The surface this binder covers is the face of a β-sheet, where small and hydrophobic side chains lie among charged ones, with loops at the edges. It belongs to a DUF503 domain-containing protein from unclassified Candidatus Omnitrophota, and the sequence shown may be a single domain of that protein.

Target sequence: MFVGCLKADIFIPYSRSLKDKRRVIRRIKHKVRNNFNVSVAEKPSDKWQTCELSFVCVNYAKDFVDKTISSIEKFISLDRDVQLVGIKIDVI

Starting binder, a helical minibinder of 73 residues: PEALKQQVLGKLAYTLALMLNPEDDGLVTRQDMIDLIEYVARVVEAGEEGELEAADQILQGKIDKYEEILASQ

Computed backbone of the complex, before any changes:
Amino acid sequence: MFVGCLKADIFIPYSRSLKDKRRVIRRIKHKVRNNFNVSVAEKPSDKWQTCELSFVCVNYAKDFVDKTISSIEKFISLDRDVQLVGIKIDVI
Amino acid sequence: PEALKQQVLGKLAYTLALMLNPEDDGLVTRQDMIDLIEYVARVVEAGEEGELEAADQILQGKIDKYEEILASQ
Repeated sequence: MFVGCLKADIFIPYSRSLKDKRRVIRRIKHKVRNNFNVSVAEKPSDKWQTCELSFVCVNYAKDFVDKTISSIEKFISLDRDVQLVGIKIDVI
Repeated sequence: PEALKQQVLGKLAYTLALMLNPEDDGLVTRQDMIDLIEYVARVVEAGEEGELEAADQILQGKIDKYEEILASQ
């Protein structure tokens, strides 16, 4: 059994409030959950232009875990409302 | 049954996602995550309903705990 963990540091250049951040991050969470078999958690923060998202994928096939993590990273990096400014990946 | 195994695996993934945030704060270690993964892997491999139900309850308790910790930040 393999566990893929992705911790993503996200910058939201056009966010001007916590409301703006919540709208953008909720959309990203929704899209990721719909496109990938993954669990997502958000670190609470007062900062309206930054967000830390944690993603976890569990599967018996290591290739599936590796591909899922890579696909999520690519998916976030292509989003027009955010910038992926840091990542941390661990596969257990 | 297979449905309960998938529920337990789903709760494991979500519990670990919640644990990654406190890990930066030193509240959760990488070893804590490995221990949880090894426990659940053993229970799912064995497939015994009583152990699966116990794992489900333990994971739900951890989810509730970490959601409360994160909400209090």

Every structure here, and every gain, loss or tie, is computed rather than measured. In each round a script makes one or two substitutions in the parent, the best binder so far, and the variant is compared with that parent.

Problem: What does Leu9→Arg, in the binder's first helix, do to the starting design?

Solution: It makes the design far inferior by the score. Leu9 only grazes the target's Met1 and Val58, and with arginine the binder has no reliable predicted placement. A long, charged side chain may be hard to accommodate beside these nonpolar neighbours.

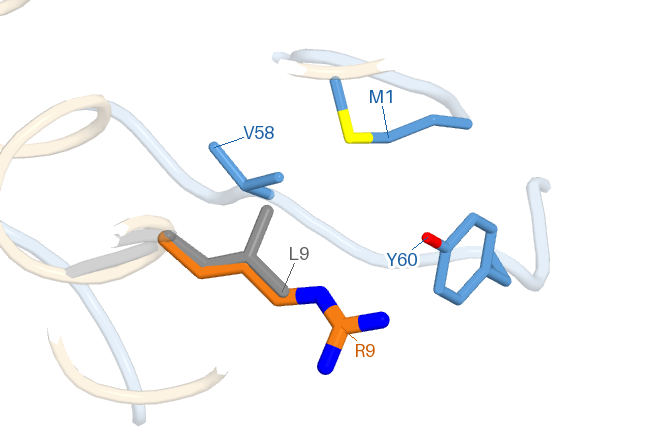
Leu9→Arg is placed on the parent's pose near the target's Met1, Val58 and Tyr60, with the old side chain gray, the new one orange and target residues blue. The close-ups each come from a single predicted structure, whose polar contacts are dashed; only those that persist from model to model count as bonds in the text.

Problem: How does Leu9→Ile + Leu20→Phe, both in the first helix, compare?

Solution: The score is about level, so the parent stays. Ile9 rests against the target's Val58. Phe20 keeps leucine's contact with the target's Cys5 and reaches Leu6, Lys7 and Asp90, but gives up Ser54 and a backbone hydrogen bond to Lys7. The binder's Asp24 also loses its salt bridge to Lys7. Gains and losses may cancel.

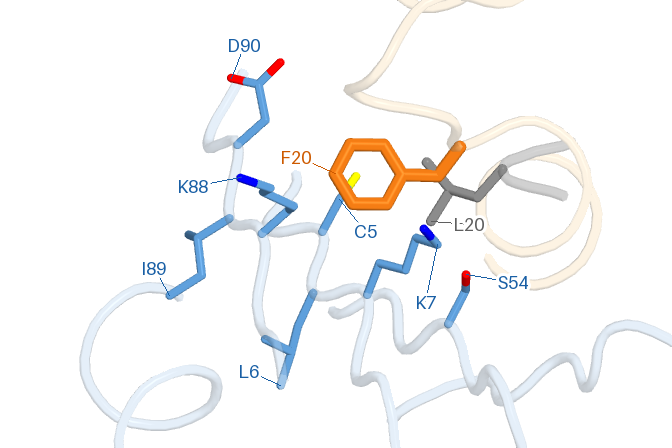
Leu20→Phe is shown with the target's Cys5, Leu6, Lys7, Ser54 and Asp90.

Problem: What follows from Ala13→Trp + Tyr14→Trp, side by side in the first helix?

Solution: The variant is inferior by a wide margin. In the parent, Ala13 sits lightly over the target's Ser39, Val56 and Val58, while Tyr14 leans on Ser39 and makes a backbone hydrogen bond with it. With two tryptophans, no dependable complex emerges. Their bulk could hold the helix off the sheet, though neither is tested alone.

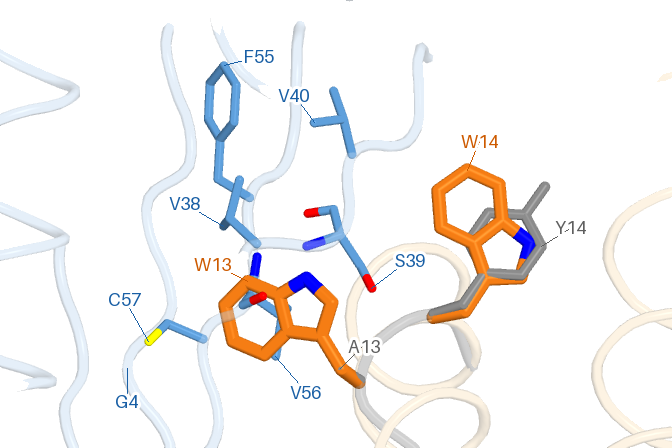
Ala13→Trp + Tyr14→Trp is placed on the parent's pose beside the target's Ser39, Val40 and Val56.

Problem: How does the second helix respond to Ile37→Trp?

Solution: By the score, this design is far inferior. Ile37 nestles against the target's Val3 and Ile92, whereas tryptophan leaves the binder's position uncertain. A broad, rigid ring probably cannot fit where the compact branched chain does.

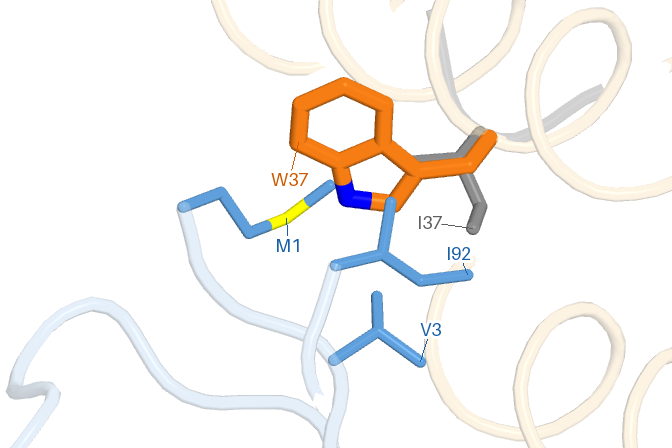
Ile37→Trp is shown with the target's Met1, Val3 and Ile92.

Problem: Where does Tyr14→Phe + Asn21→Gln, in the first helix, leave the design?

Solution: It ends up inferior to the parent. Gln21 keeps asparagine's contact with the target's Lys43 and hydrogen bond to Ser54, and adds hydrogen bonds to the backbone of the target's Ala41 and Lys43. However, Phe14 only brushes the target and loses the backbone bond to Ser39, and the binder's Asp24 no longer pairs with Lys7. Those losses may outweigh the new bonds.

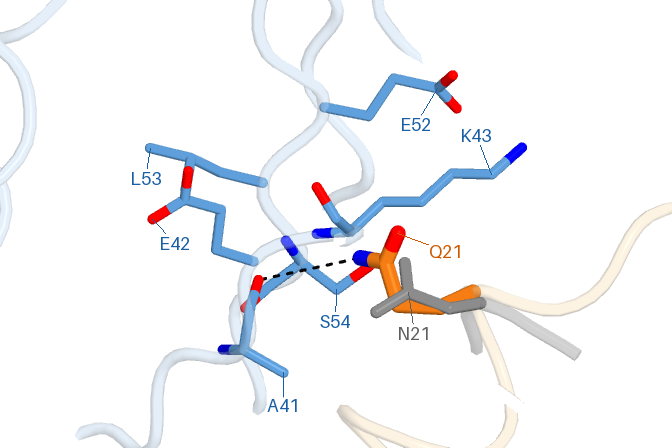
Asn21→Gln is shown with the target's Ala41, Lys43 and Ser54.

Problem: What is the effect of Pro22→Leu + Asp25→Glu, late in the first helix?

Solution: The pair is far superior by the score and becomes the parent. Glu25 keeps aspartate's salt bridge to the target's Lys43, and its longer chain also lies against that lysine. The binder's Asp24 gains a bridge to Lys43 too, and its Ala41 meets the target's Met1, although Leu20 loses its backbone bond to Lys7.

Neither proline nor leucine at 22 touches the target steadily. Leucine and glutamate both suit a helix better than the residues they replace, so the benefit could come from the binder's own shape, the improved lysine contact, or both.

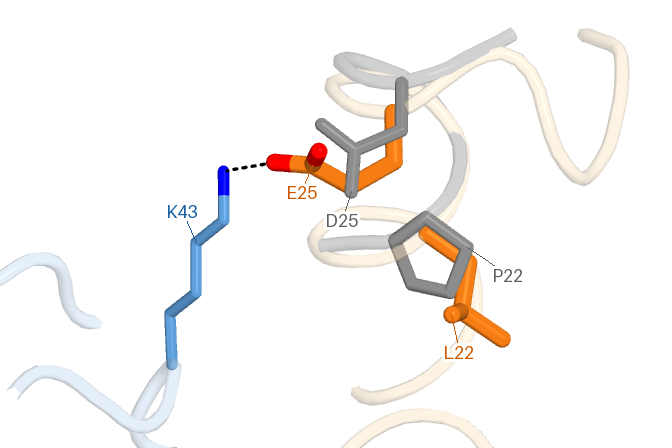
Pro22→Leu + Asp25→Glu is shown with the target's Lys43.

Problem: With Leu22 and Glu25 in place, how does Leu9→Tyr + Arg30→Lys fare?

Solution: It proves greatly inferior. Tyr9 presses against the target's Met1, Val58 and Tyr60, which leucine scarcely reaches, and hydrogen-bonds to Tyr60. In the second helix, Lys30 preserves arginine's salt bridge to the target's Asp90 and avoids its close approach to the like-charged Lys88. These contacts look favorable and do not explain the drop.

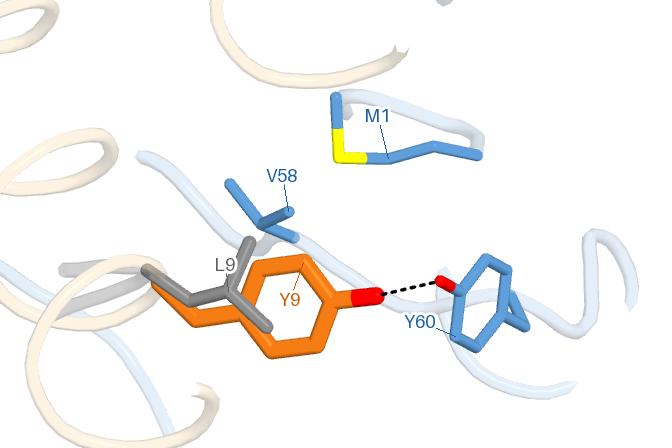
Leu9→Tyr is shown with the target's Met1, Val58 and Tyr60.

Problem: What happens with Ala13→Val alone?

Solution: The score marks it as far inferior. Alanine rests on the target's Val56, and valine extends to Ser39, Cys57 and Val58 as well. Meanwhile, the binder's Tyr14 loses its backbone bond to Ser39, its Leu16 leaves Val3, and its Ala41 leaves Met1. Even two extra methyl groups seem to disturb the seating of the helix.

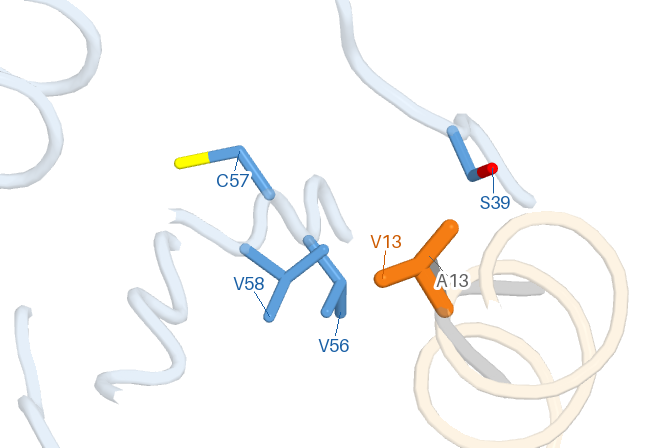
Ala13→Val is shown with the target's Ser39, Val56, Cys57 and Val58.

Problem: How does Arg30→Lys + Leu70→Met, in the second and third helices, turn out?

Solution: This combination is inferior by the score. Lys30 still pairs with the target's Asp90, and Met70 lies on the target's Pro44 as leucine does. With both interactions retained, the contacts offer no clear cause, and this round cannot separate the substitutions.

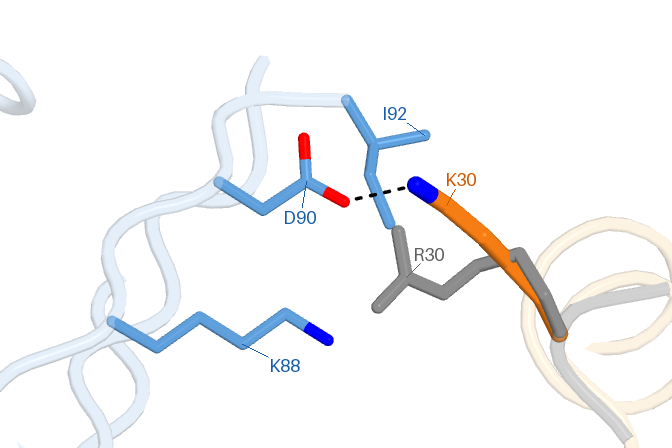
Arg30→Lys is shown with the target's Lys88, Asp90 and Ile92.

Problem: What comes of Leu20→Glu?

Solution: A far inferior design results. Leu20 covers the target's Cys5, Lys7 and Ser54, and the glutamate variant finds no trustworthy docked position. Although Lys7 offers an opposite charge, burying a carboxylate in place of a hydrophobic side chain probably costs more than any pairing could return.

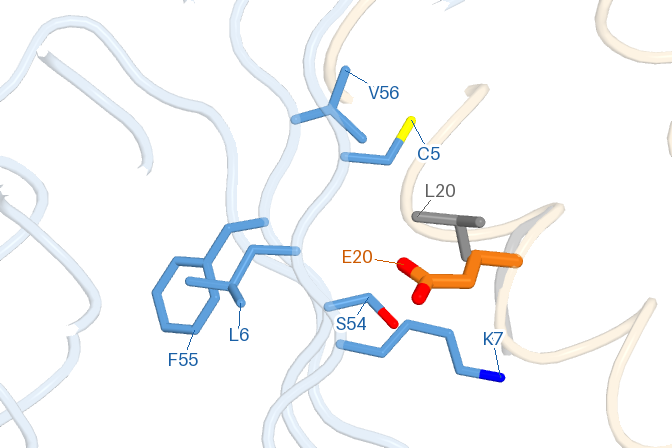
Leu20→Glu is placed on the parent's pose near the target's Cys5, Lys7 and Ser54.

Problem: How does Asn21→Arg + Ile37→Leu measure against the parent?

Solution: It is heavily inferior by the score. The parent's Asn21 touches the target's Lys43 and hydrogen-bonds to Ser54, and its Ile37 meets Val3 and Ile92. The variant's arrangement on the target is too uncertain to read. Arginine would bring positive charge near the target's Lys7 and Lys43, while leucine changes the shape of a hydrophobic contact; either might be responsible.

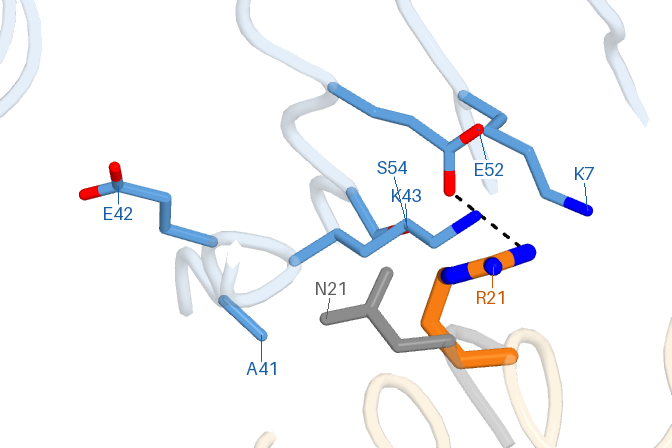
Asn21→Arg is shown with the target's Lys7, Lys43, Glu52 and Ser54.

Problem: What does the score make of Leu16→Phe + Val44→Trp, in the first and second helices?

Solution: It rates the pair far inferior. Phe16 adds the target's Cys5 and Ile92 to leucine's partners, Val3 and Val56. Trp44 lies against the target's Met1 and Tyr60, where valine only skims Tyr60. The added contact does not account for the decline, though crowding by either ring is possible.

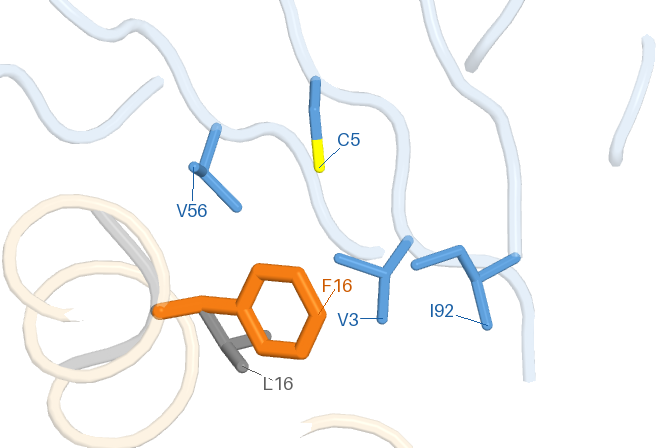
Leu16→Phe is shown with the target's Val3, Cys5, Val56 and Ile92.

Problem: What is the outcome of Ala13→Leu + Val44→Thr?

Solution: The variant is far inferior to its parent. Leu13 spreads from the target's Val56 to Cys57 and Val58, while Thr44 makes no lasting contact. The binder's Tyr14 loses its backbone bond to Ser39, Leu16 parts from Val3, and Ala17 from Val56. The resemblance to Ala13→Val suggests that bulk at 13 displaces the helix, although threonine may contribute.

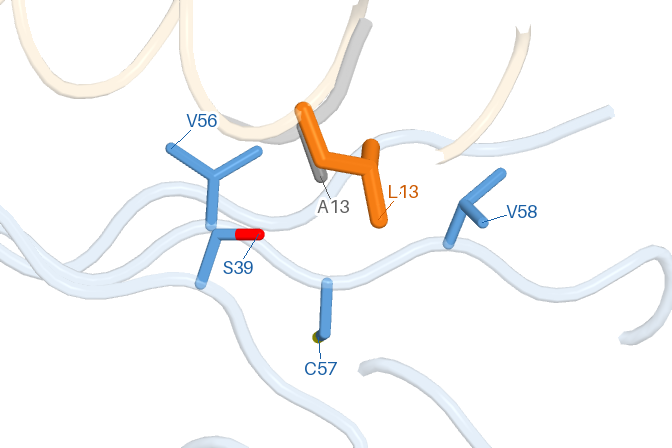
Ala13→Leu is shown with the target's Ser39, Val56, Cys57 and Val58.

Problem: Where does Leu20→Met + Leu70→Glu stand?

Solution: By the score it is inferior. Met20 touches the same target residues as leucine, Cys5, Lys7 and Ser54, and Glu70 stays on Pro44, but the binder's Ala17 loses contact with Val56. Flexible methionine may seat the helix less well, or charged glutamate may be a poorer partner for the nonpolar proline ring.

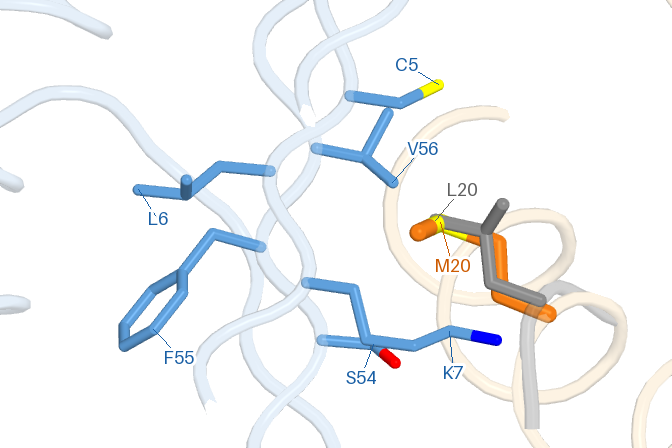
Leu20→Met is shown with the target's Cys5, Lys7, Ser54 and Val56.

Problem: How does Leu18→Lys, in the first helix, affect the design?

Solution: It leaves the design far inferior. Lysine makes fuller contact with the target's Ala41 than leucine does in this parent, but the salt bridge between the binder's Asp24 and the target's Lys43 disappears. The new positive charge may upset that pairing, or leucine may be needed for the binder's own packing.

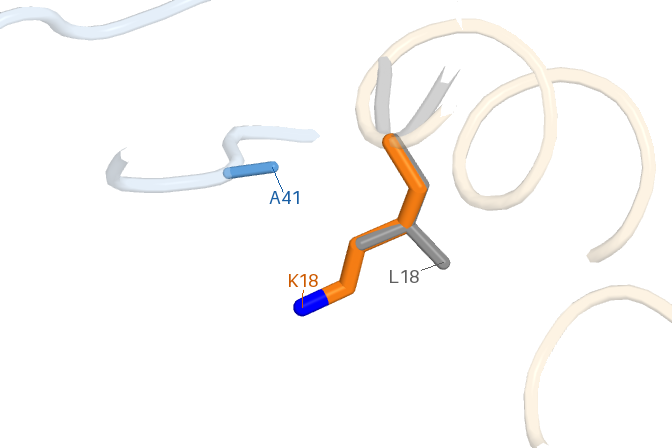
Leu18→Lys is shown with the target's Ala41.

Problem: What results from Ala13→Ile + Leu20→Ala?

Solution: The pair is inferior by a large amount. The parent holds the target's Val56 with Ala13, and Cys5, Lys7 and Ser54 with Leu20, but the variant cannot be placed with confidence. Plausibly, isoleucine crowds one spot while alanine leaves a gap at the other.

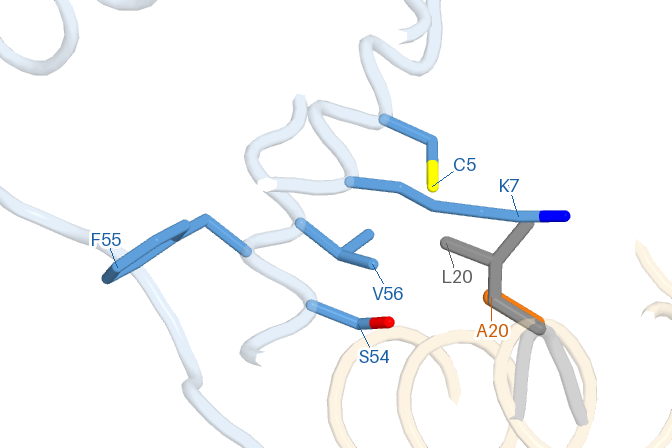
Leu20→Ala is shown with the target's Cys5, Lys7 and Ser54.

Problem: What does Asn21→Phe do?

Solution: It is superior by the score and joins Leu22 and Glu25 in the parent. Asparagine's hydrogen bond to the target's Ser54 gives way to a ring lying across the target's Lys7, Ala41, Glu42, Lys43, Glu52, Leu53 and Ser54. The binder's Ala17 gains a backbone bond to Ser54. Its Tyr14 settles on the target's Val40 and Ala41 but loses the bond to Ser39, and Asp24 releases Lys43.

Charged residues such as lysine and glutamate have nonpolar stems. A flat, uncharged ring can cover these, which probably repays the lost polar interactions.

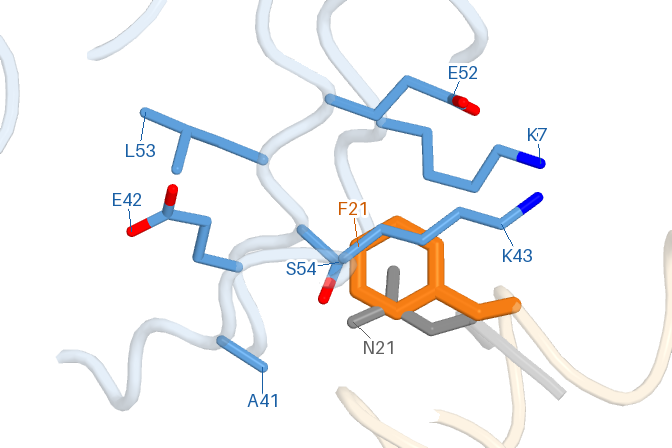
Asn21→Phe is shown with the target's Lys7, Ala41, Glu42, Lys43, Glu52, Leu53 and Ser54.

Problem: On this parent, what does Leu70→Met do by itself?

Solution: The score is essentially unchanged, and leucine stays. Both hydrophobic side chains rest on the target's Pro44. This points to Arg30→Lys as the likelier cause of the decline with Arg30→Lys + Leu70→Met, though that pair was tried on a different parent.

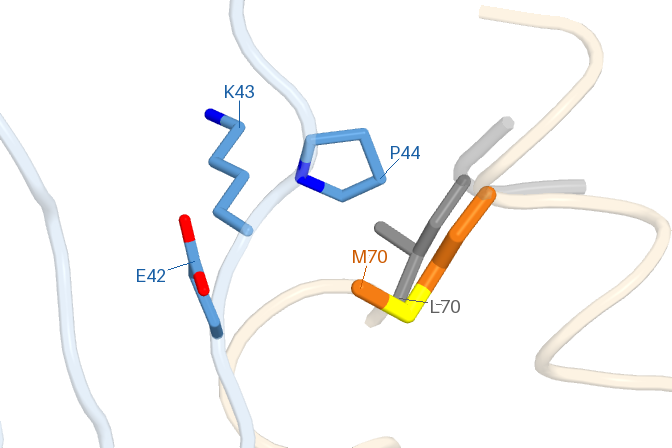
Leu70→Met is shown with the target's Glu42, Lys43 and Pro44.

The best design overall carries Asn21→Phe + Pro22→Leu + Asp25→Glu. It is far superior to the start by the score, and its interface is predicted with confidence.

Final sequence: PEALKQQVLGKLAYTLALMLFLEDEGLVTRQDMIDLIEYVARVVEAGEEGELEAADQILQGKIDKYEEILASQ

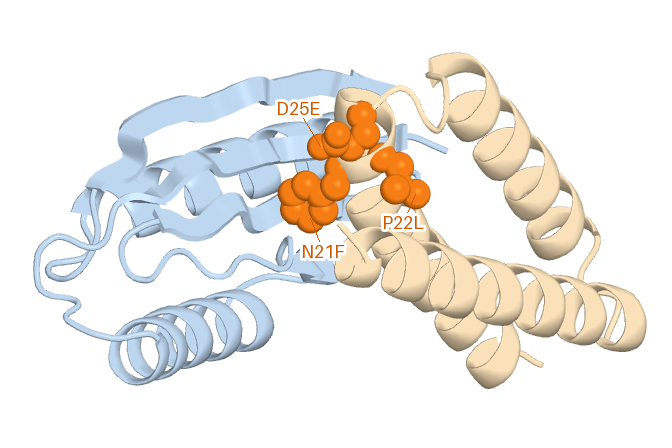
The final complex shows the target in pale blue, the binder in pale orange and the side chains that differ from the start as orange spheres.

The predictions favor a first helix lying close against the target's sheet. Binder position 13 should stay small, as alanine over Val56, with Ala17 alongside on Ser54 and Val56. Medium hydrophobic side chains fill out the interface: Leu16 on the target's Val3 and Val56, Leu20 on Cys5, Lys7 and Ser54, and Ile37 on Val3 and Ile92. Aromatic rings suit position 21, among the target's Lys7, Lys43 and Glu52, and position 14, where tyrosine covers the target's Val40 and Ala41.

Around this core, the favored design pairs its Asp24 with the target's Lys7, Glu25 with Lys43 and Arg30 with Asp90. The support for Glu25 is shared with Leu22, which has no steady target contact. At 70, leucine and methionine serve about equally on the target's Pro44.

The predictions weigh against larger side chains at 13, tryptophan at 37, glutamate at 20, arginine at 9 and lysine at 18, and less directly against lysine at 30. Extra contact alone is a poor guide, since several variants touch more of the target and are still inferior by the score.